Tuning a minibinder against phosphoribosylglycinamide formyltransferase

The target is phosphoribosylglycinamide formyltransferase from Bacillota: MQKLKLAVLVSGSGTNLQSLIDAQKEGYFNSEIALVVSNKASAYGLTRAENAGIKALVIKSDKELLDALLENEIDLIVLAGYLKVISSELINAYENKIINIHPSLLPEYGGHGMYGLYVHEKVFADKKDQTGATVHYVTAEVDEGPIIIQKKLIVDYDVIKSPEELQKAVLVIEHQILKEAIKIIEEQ

The starting design is a 65-residue minibinder: DPNVVVMPLEAIREFLAADKKFDEQKAEAVAEAERTGDYKLAKKKYAAVEKEIDASNANFVREYF

Computed backbone of the complex, before any changes:
């Protein structure tokens, strides 16, 4: 069992980040959220980090990001609604140490342009009877790294009436599997 | 199958209804700020609603996972 220093990267609201903050506080995993970084000063995830007493930085440059991660001795990078493309330099420096949460049953609804509500809009339009979320390692190929954990949601369209409602239902699955993924990794 | 999530219909229905109400409350805080110019109060109200949303999400996860 390892105690890892985590950096959580966000571009927006950071509800997955909040779920990890709560999980850390409850002792669900032993690892520590040591740093939160956003590429957008307006990201509410920065406020969540500050409220929890976690170091929060706004970094828009790939070089500054890598420097900050190394300076803060980060062991694992968690992409949680981070919309900026990860540089090859970062991938090389953190080989097998970057994970991402994606709101679909990868490889379905993955790839370019499939993020946030767009995923759920497509699933809803297709009337898929199953959807879910995936936590995976990040490699140079978008959404193609090894899967760590994936959970499926059976969709009832008598209850779920919009892509937004579908997104909300999947979000709680994301919260659960992201903290499970951290626990799996730290126990390796 | 532990990898298949089945949410009771009434539980998900109540959860989604609460989430819609919270979204409406956030929208009203923004609209009030635009009417009054009191953006500090609006940020405080918005943050309070976000805390309720986080609690609602955490309670749902705890109950059904």
């Amino acid at each position: 069992m390892q105690k890892l220093k985590l950096a959580v990267l966000v571009s927006g609201s950071g509800t997955n980040l909040q779920s990890l903050i709560d999980a850390q506080k409850e002792g669900y995993f032993n690892s520590e959220i040591a740093l939160v970084v956003s590429n957008k000063a307006s990201a509410y995830g920065l406020t969540r980090a500050e409220n929890a007493g976690i170091k929060a930085l706004v970094i828009k440059s790939d070089k500054e990001l890598l420097d900050a991660l190394l300076e803060n001795e980060i062991d694992l990078i968690v992409l949680a609604g981070y919309l900026k493309v990860i540089s090859s330099e970062l991938i090389n420096a953190y080989e097998n140490k970057i994970i991402n949460i994606h709101p679909s049953l990868l490889p379905e609804y993955g790839g370019h342009g499939m993020y946030g509500l767009y995923v759920h809009e497509k699933v809803f339009a297709d009337k898929k009877d199953q959807t879910g979320a995936t936590v995976h390692y990040v490699t140079a190929e978008v959404d193609e790294g090894p899967i760590i954990i994936q959970k499926k949601l059976i969709v009832d369209y008598d209850v779920i009436k919009s892509p937004e409602e579908l997104q909300k239902a999947v979000l709680v699955i994301e919260h659960q599997i992201l903290k499970e993924a951290i626990k799996i990794i730290e126990e390796q | 199958d532990p990898n298949v999530v089945v949410m009771p219909l009434e539980a998900i229905r109540e959860f989604l209804a609460a989430d819609k109400k919270f979204d409406e409350q956030k929208a009203e805080a923004v609209a009030e700020a635009e009417r009054t110019g009191d953006y500090k109060l609006a940020k405080k109200k918005y943050a309070a609603v976000e805390k309720e949303i986080d609690a609602s999400n955490a309670n749902f996860v705890r109950e059904y996972f």

The site has three parts. The binder's opening loop runs beside a target strand around K151 to I154. Its first helix lies across target V159 and the helix bearing E165, K168 and V172. Its second helix also meets V172 and reaches over to target Q18, Y44 and R48. All structures and changes in binding here are computed, not measured.

What does P2->Q + E50->Y do to the starting design? Predicted affinity falls sharply. In the opening loop, Q2 keeps the backbone hydrogen bond that proline makes to target K151. On the second helix, Y50 still rests against target Y44 and adds S13, but gives up the glutamate's salt bridge to target R48. The lost charge pair is the likelier cause, though the two mutations are not tested separately.

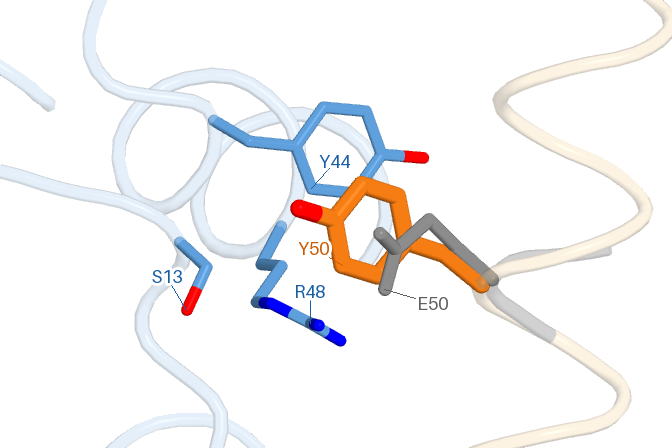
E50->Y beside target S13, Y44 and R48, with the old side chain gray, the new one orange and target residues blue. Only one of the repeated predictions is pictured each time, with dashes for its possible hydrogen bonds; the description keeps to bonds found in a majority of the models.

How about D54->N alone? It ranks far worse. Binder D54, a helical turn from E50, touches target Q18 and makes its own salt bridge to R48. With asparagine there, the binder cannot be placed reliably. Since asparagine is nearly the same shape as aspartate but neutral, the negative charge is probably what matters.

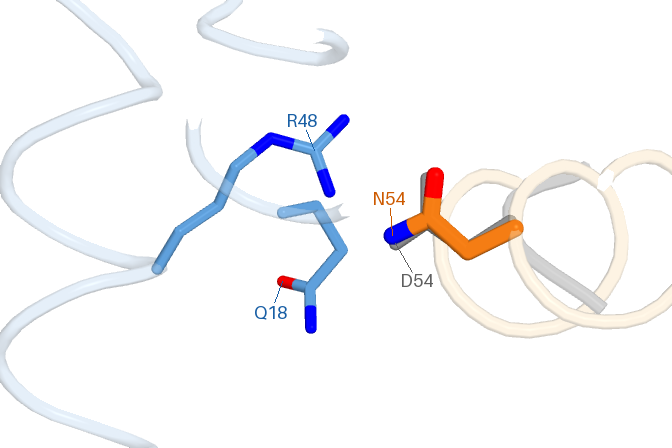
D54->N, laid onto the earlier design's pose, near target Q18 and R48.

What comes of I12->L, on the first helix? It is predicted to be helpful, and this variant becomes the best design so far. Isoleucine contacts target V159, while leucine reaches both V159 and I160. The two side chains are equal in size but branch at different points, and leucine's shape seems to fit this hydrophobic loop better.

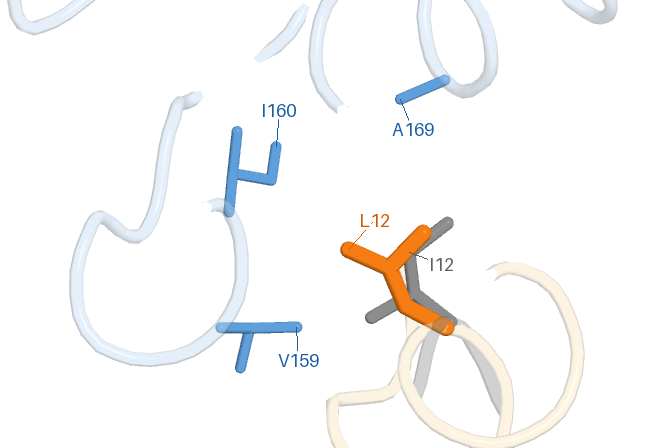
I12->L with target V159, I160 and A169.

With L12 carried forward, does R13->K + A47->G change anything? The pair is predicted to be harmless, but brings no clear gain and is not kept. Lysine lies against target V159 as arginine does, plausibly because both have a long hydrocarbon stem. Binder position 47, on the second helix, only grazes target Y44 with either residue.

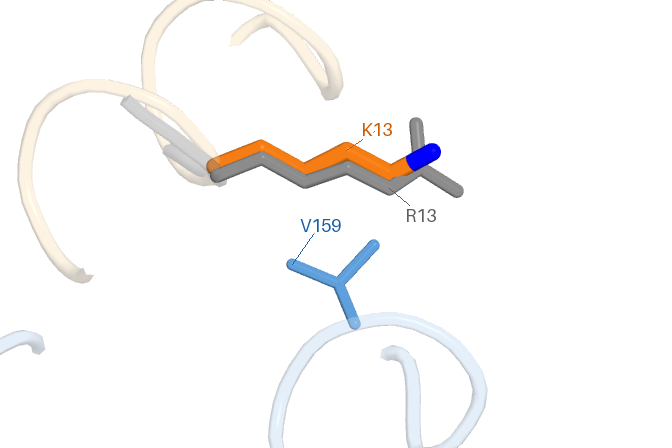
R13->K next to target V159.

Where does V5->Q + D54->T land? It underperforms badly in silico, with no dependable bound arrangement. Binder V5 normally nestles against target K151 and I173 while its backbone hydrogen-bonds to K152 and I154. Glutamine brings a polar group into that snug spot, and threonine removes the charge facing target R48. Given the result for D54->N, the second mutation could account for the drop by itself.

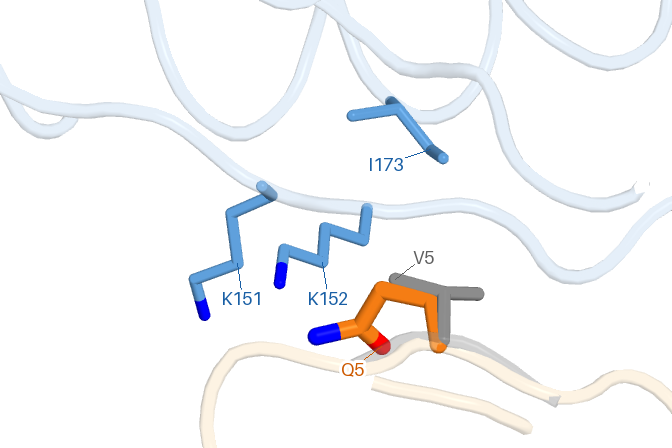
V5->Q among target K151, K152 and I173.

And the aromatic pair F15->Y + D54->F? This ranks far worse, and again the binder's position is uncertain. F15, on the first helix, sits against target K168 and V172, where tyrosine would have to accommodate an extra hydroxyl. Phenylalanine at 54 cannot form a salt bridge with target R48. That missing acid is a recurring suspect, so little can be concluded about the tyrosine.

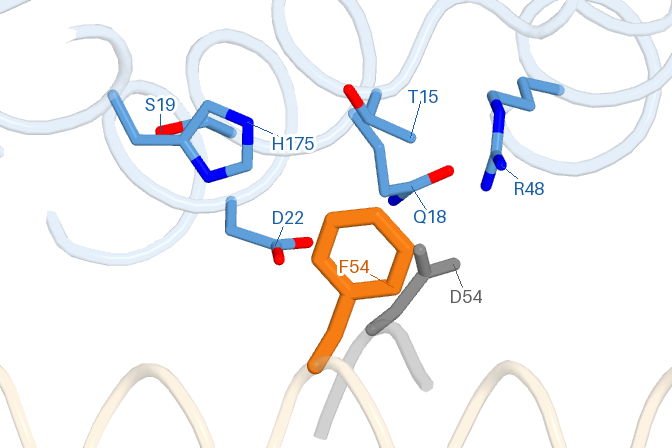
D54->F with target T15, Q18, S19, D22, R48 and H175.

What happens with F15->Q by itself? Predicted affinity falls a long way. Glutamine finds no lasting contact where the ring covered target K168 and V172. Nearby, binder D19 loses its salt bridge to K168, and binder N57 comes away from V172. The ring appears both to supply hydrophobic contact and to keep its neighbors in position.

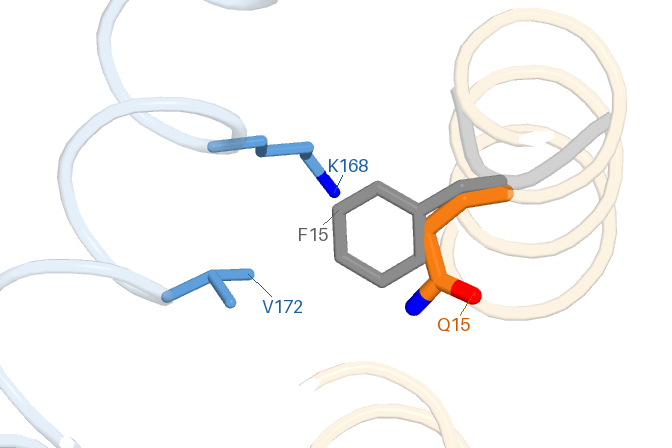
F15->Q beside target K168 and V172.

How does the first helix take L16->F + D23->F? The variant ranks worse. Binder L16 meets target E165 and K168, and phenylalanine extends that reach to I160 and A169. However, binder L12 loses target I160 and binder N57 loses V172, so the larger ring may be crowding out existing contacts. Position 23 has no stable partner on the target before or after.

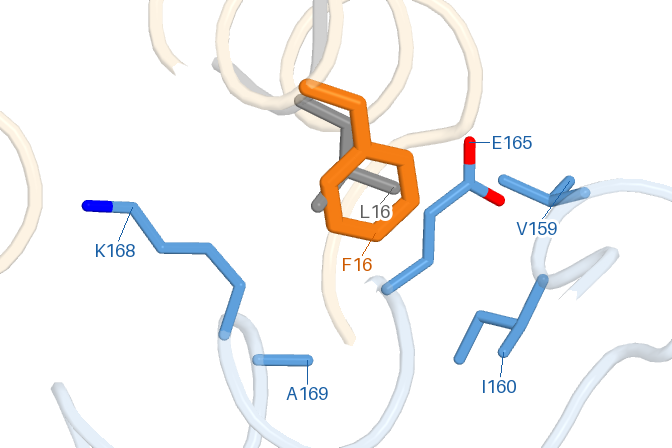
L16->F among target V159, I160, E165, K168 and A169.

What about L16->G + A47->V? This is predicted to be very harmful, and no trustworthy complex emerges. Glycine removes the side chain lying against target E165 and K168, and it also tends to destabilize helices. Valine adds bulk where binder A47 only brushes target Y44. The glycine looks the more damaging, but either could contribute.

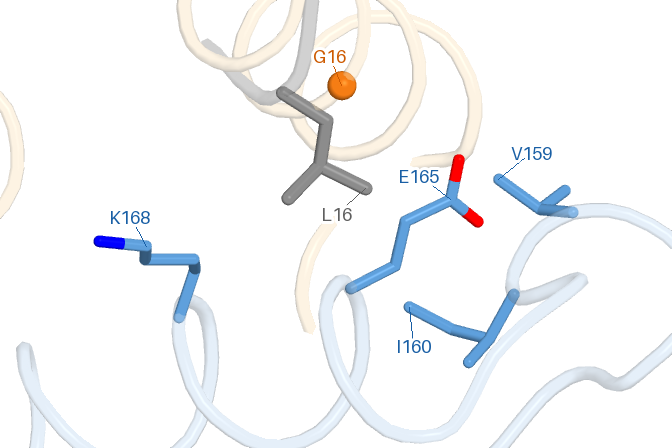
L16->G with target V159, I160, E165 and K168.

How does R13->M + F60->I compare? It underperforms in silico. Methionine does not maintain the contact R13 has with target V159, and isoleucine, late in the second helix, loses the contact F60 has with target V172. Elsewhere, binder V5 gains target L153 and L12 gains E165, while binder M7 leaves L153 and I173 and L9 leaves D156. This suggests a shift in how the binder sits, which cannot be pinned on either mutation.

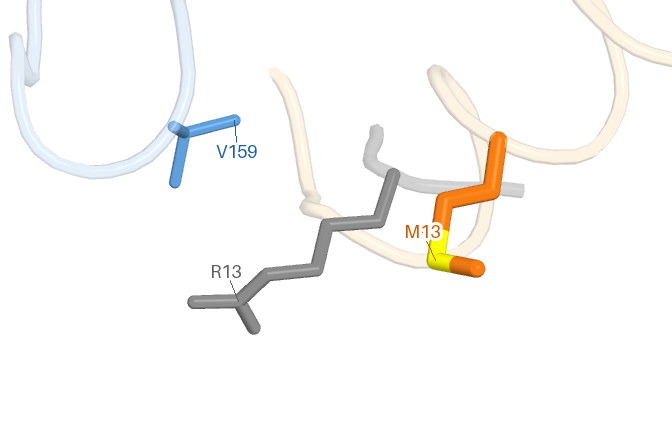
R13->M near target V159.

What is the effect of V6->R + L9->P? Predicted affinity rises, and both mutations join L12 in the best design so far. In the opening loop, V6 only skims target I154, whereas arginine settles against it. Proline makes lighter contact with target D156 and V159 than leucine does, but it sits at the start of the first helix, where its rigid ring is often welcome. Closer strand contact or a better-defined helix start could explain the gain.

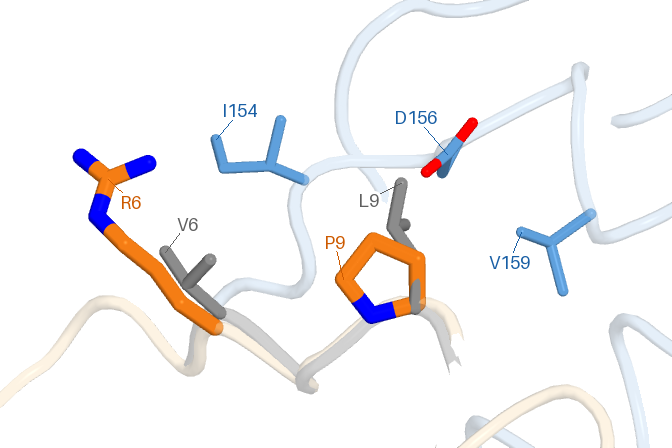
V6->R + L9->P alongside target I154, D156 and V159.

On that background, how does V5->F + L16->N fare? It ranks far worse. F5 still pairs its backbone with the target strand and touches I173, but no longer leans on K151. Binder M7 loses target I173, and binder F65 trades target V172 for K151. N16 gains a hydrogen bond to target E165 while losing K168. Crowding at 5 and a smaller hydrophobic surface at 16 are both plausible costs.

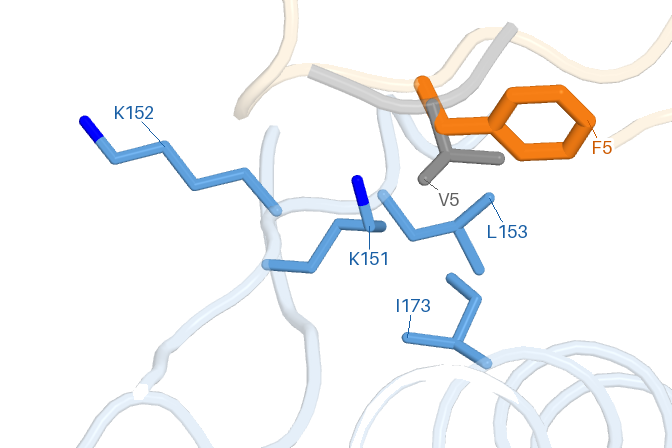
V5->F with target K151, K152, L153 and I173.

What do D19->W + N57->Y do together? They are predicted to be harmful. On the first helix, tryptophan stays against target K168 without the salt bridge, which binder D23 takes over. On the second, tyrosine hydrogen-bonds to the K168 backbone and adds target L171 to the V172 and H175 contacts of N57. Meanwhile, binder V5, M7 and V61 lose target K151, I173 and V172, respectively. The big rings may fit locally at the expense of the wider interface.

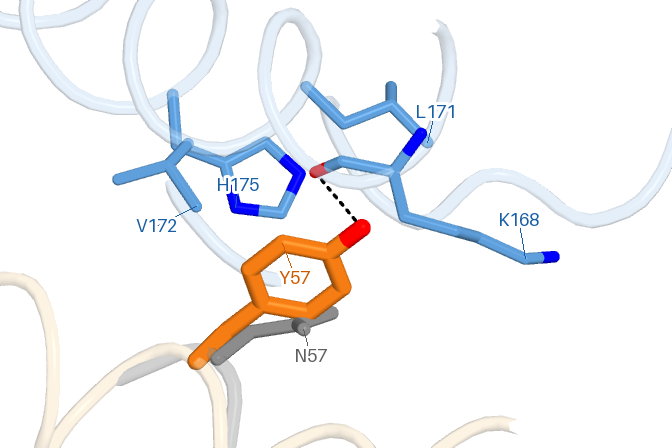
N57->Y beside target K168, L171, V172 and H175.

Does D19->S + F65->N make a difference? Predicted affinity holds about level, and the variant is not kept. Serine still touches target K168, and binder D23 again supplies the salt bridge. At the binder's tail, F65 covers target V172, I173 and Q176, while asparagine merely grazes Q176. New contacts from binder V5 to target L153 and binder Y46 to target Y44 may offset that loss.

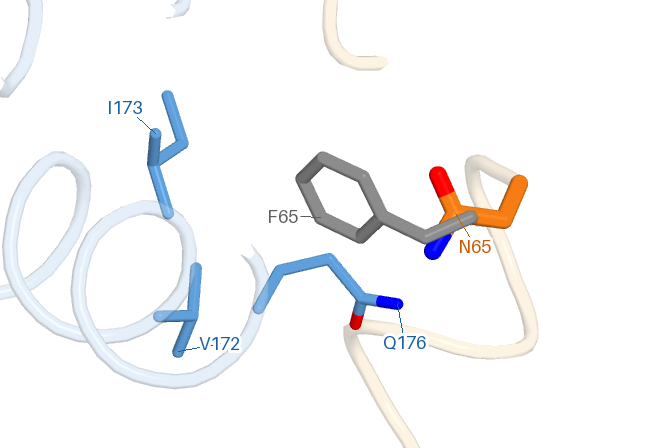
F65->N near target V172, I173 and Q176.

What follows from P9->I + F15->W? The variant underperforms by a wide margin in silico. Isoleucine makes firmer contact with target V159, and tryptophan keeps target K168 and V172 while adding A169. Binder D23 gains a salt bridge to K168, and binder N57 loses target H175. These contacts do not readily explain so large a fall.

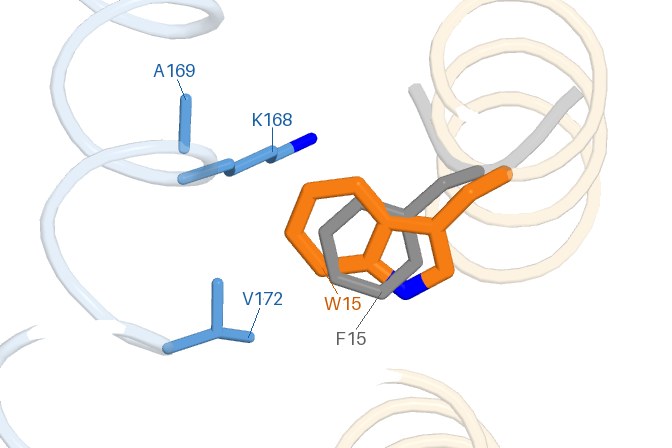
F15->W with target K168, A169 and V172.

And D19->H + F65->V? This pair outperforms the best design so far in silico and is kept. Histidine stays against target K168 while binder D23 takes up the salt bridge. Valine, though smaller than phenylalanine, preserves the tail's contacts with target V172, I173 and Q176. The switch to D23 also occurs in variants that do not improve, so the gain may lie in histidine's fit, the compact hydrophobic tail, or both.

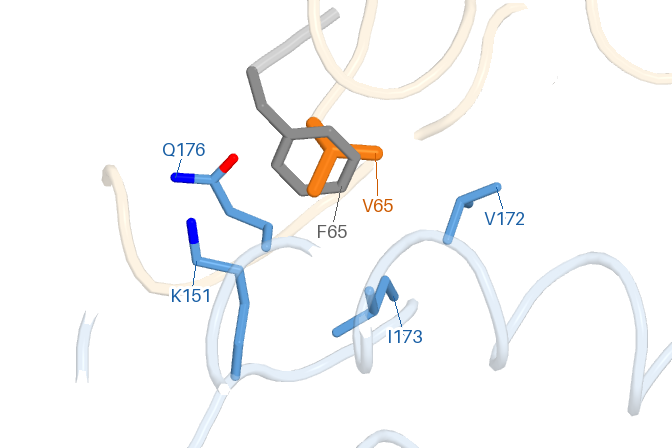
F65->V among target K151, V172, I173 and Q176.

The best design overall carries V6->R + L9->P + I12->L + D19->H + F65->V. It ranks far better than the start, and its interface is predicted with confidence.

Its sequence is: DPNVVRMPPEALREFLAAHKKFDEQKAEAVAEAERTGDYKLAKKKYAAVEKEIDASNANFVREYV

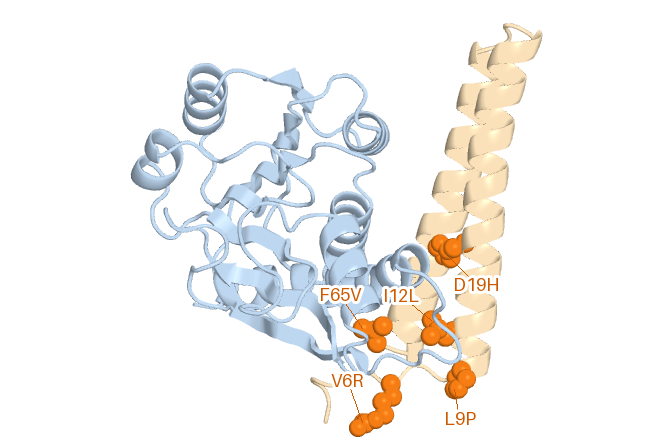
The final complex, with the target pale blue, the binder pale orange and side chains that differ from the start shown as orange spheres.

Against this target, the predictions favor a closely fitted hydrophobic face with well-placed acids. Binder D54 and E50 should stay negatively charged opposite target R48, with the most direct evidence at 54. Target K168 also has an acidic partner in the best designs, but either binder position 19 or 23 can provide it.

On the first helix, the favored residues are leucine at 12 for target V159 and I160, phenylalanine at 15 for K168 and V172, and leucine at 16 for E165 and K168. The opening loop does best with its backbone paired to the target strand and a compact valine at 5. Binder F60 and V61 add hydrophobic cover over target V172. R6 with P9, and H19 with V65, are favored in the binder as pairs.

The predictions argue against neutralizing binder position 54 or replacing the ring at 15 with a polar side chain such as glutamine. Paired mutations also suggest caution about glycine or asparagine at 16 and extra aromatic bulk at 5, 15, 16 or 57, where a new local contact often comes with losses elsewhere.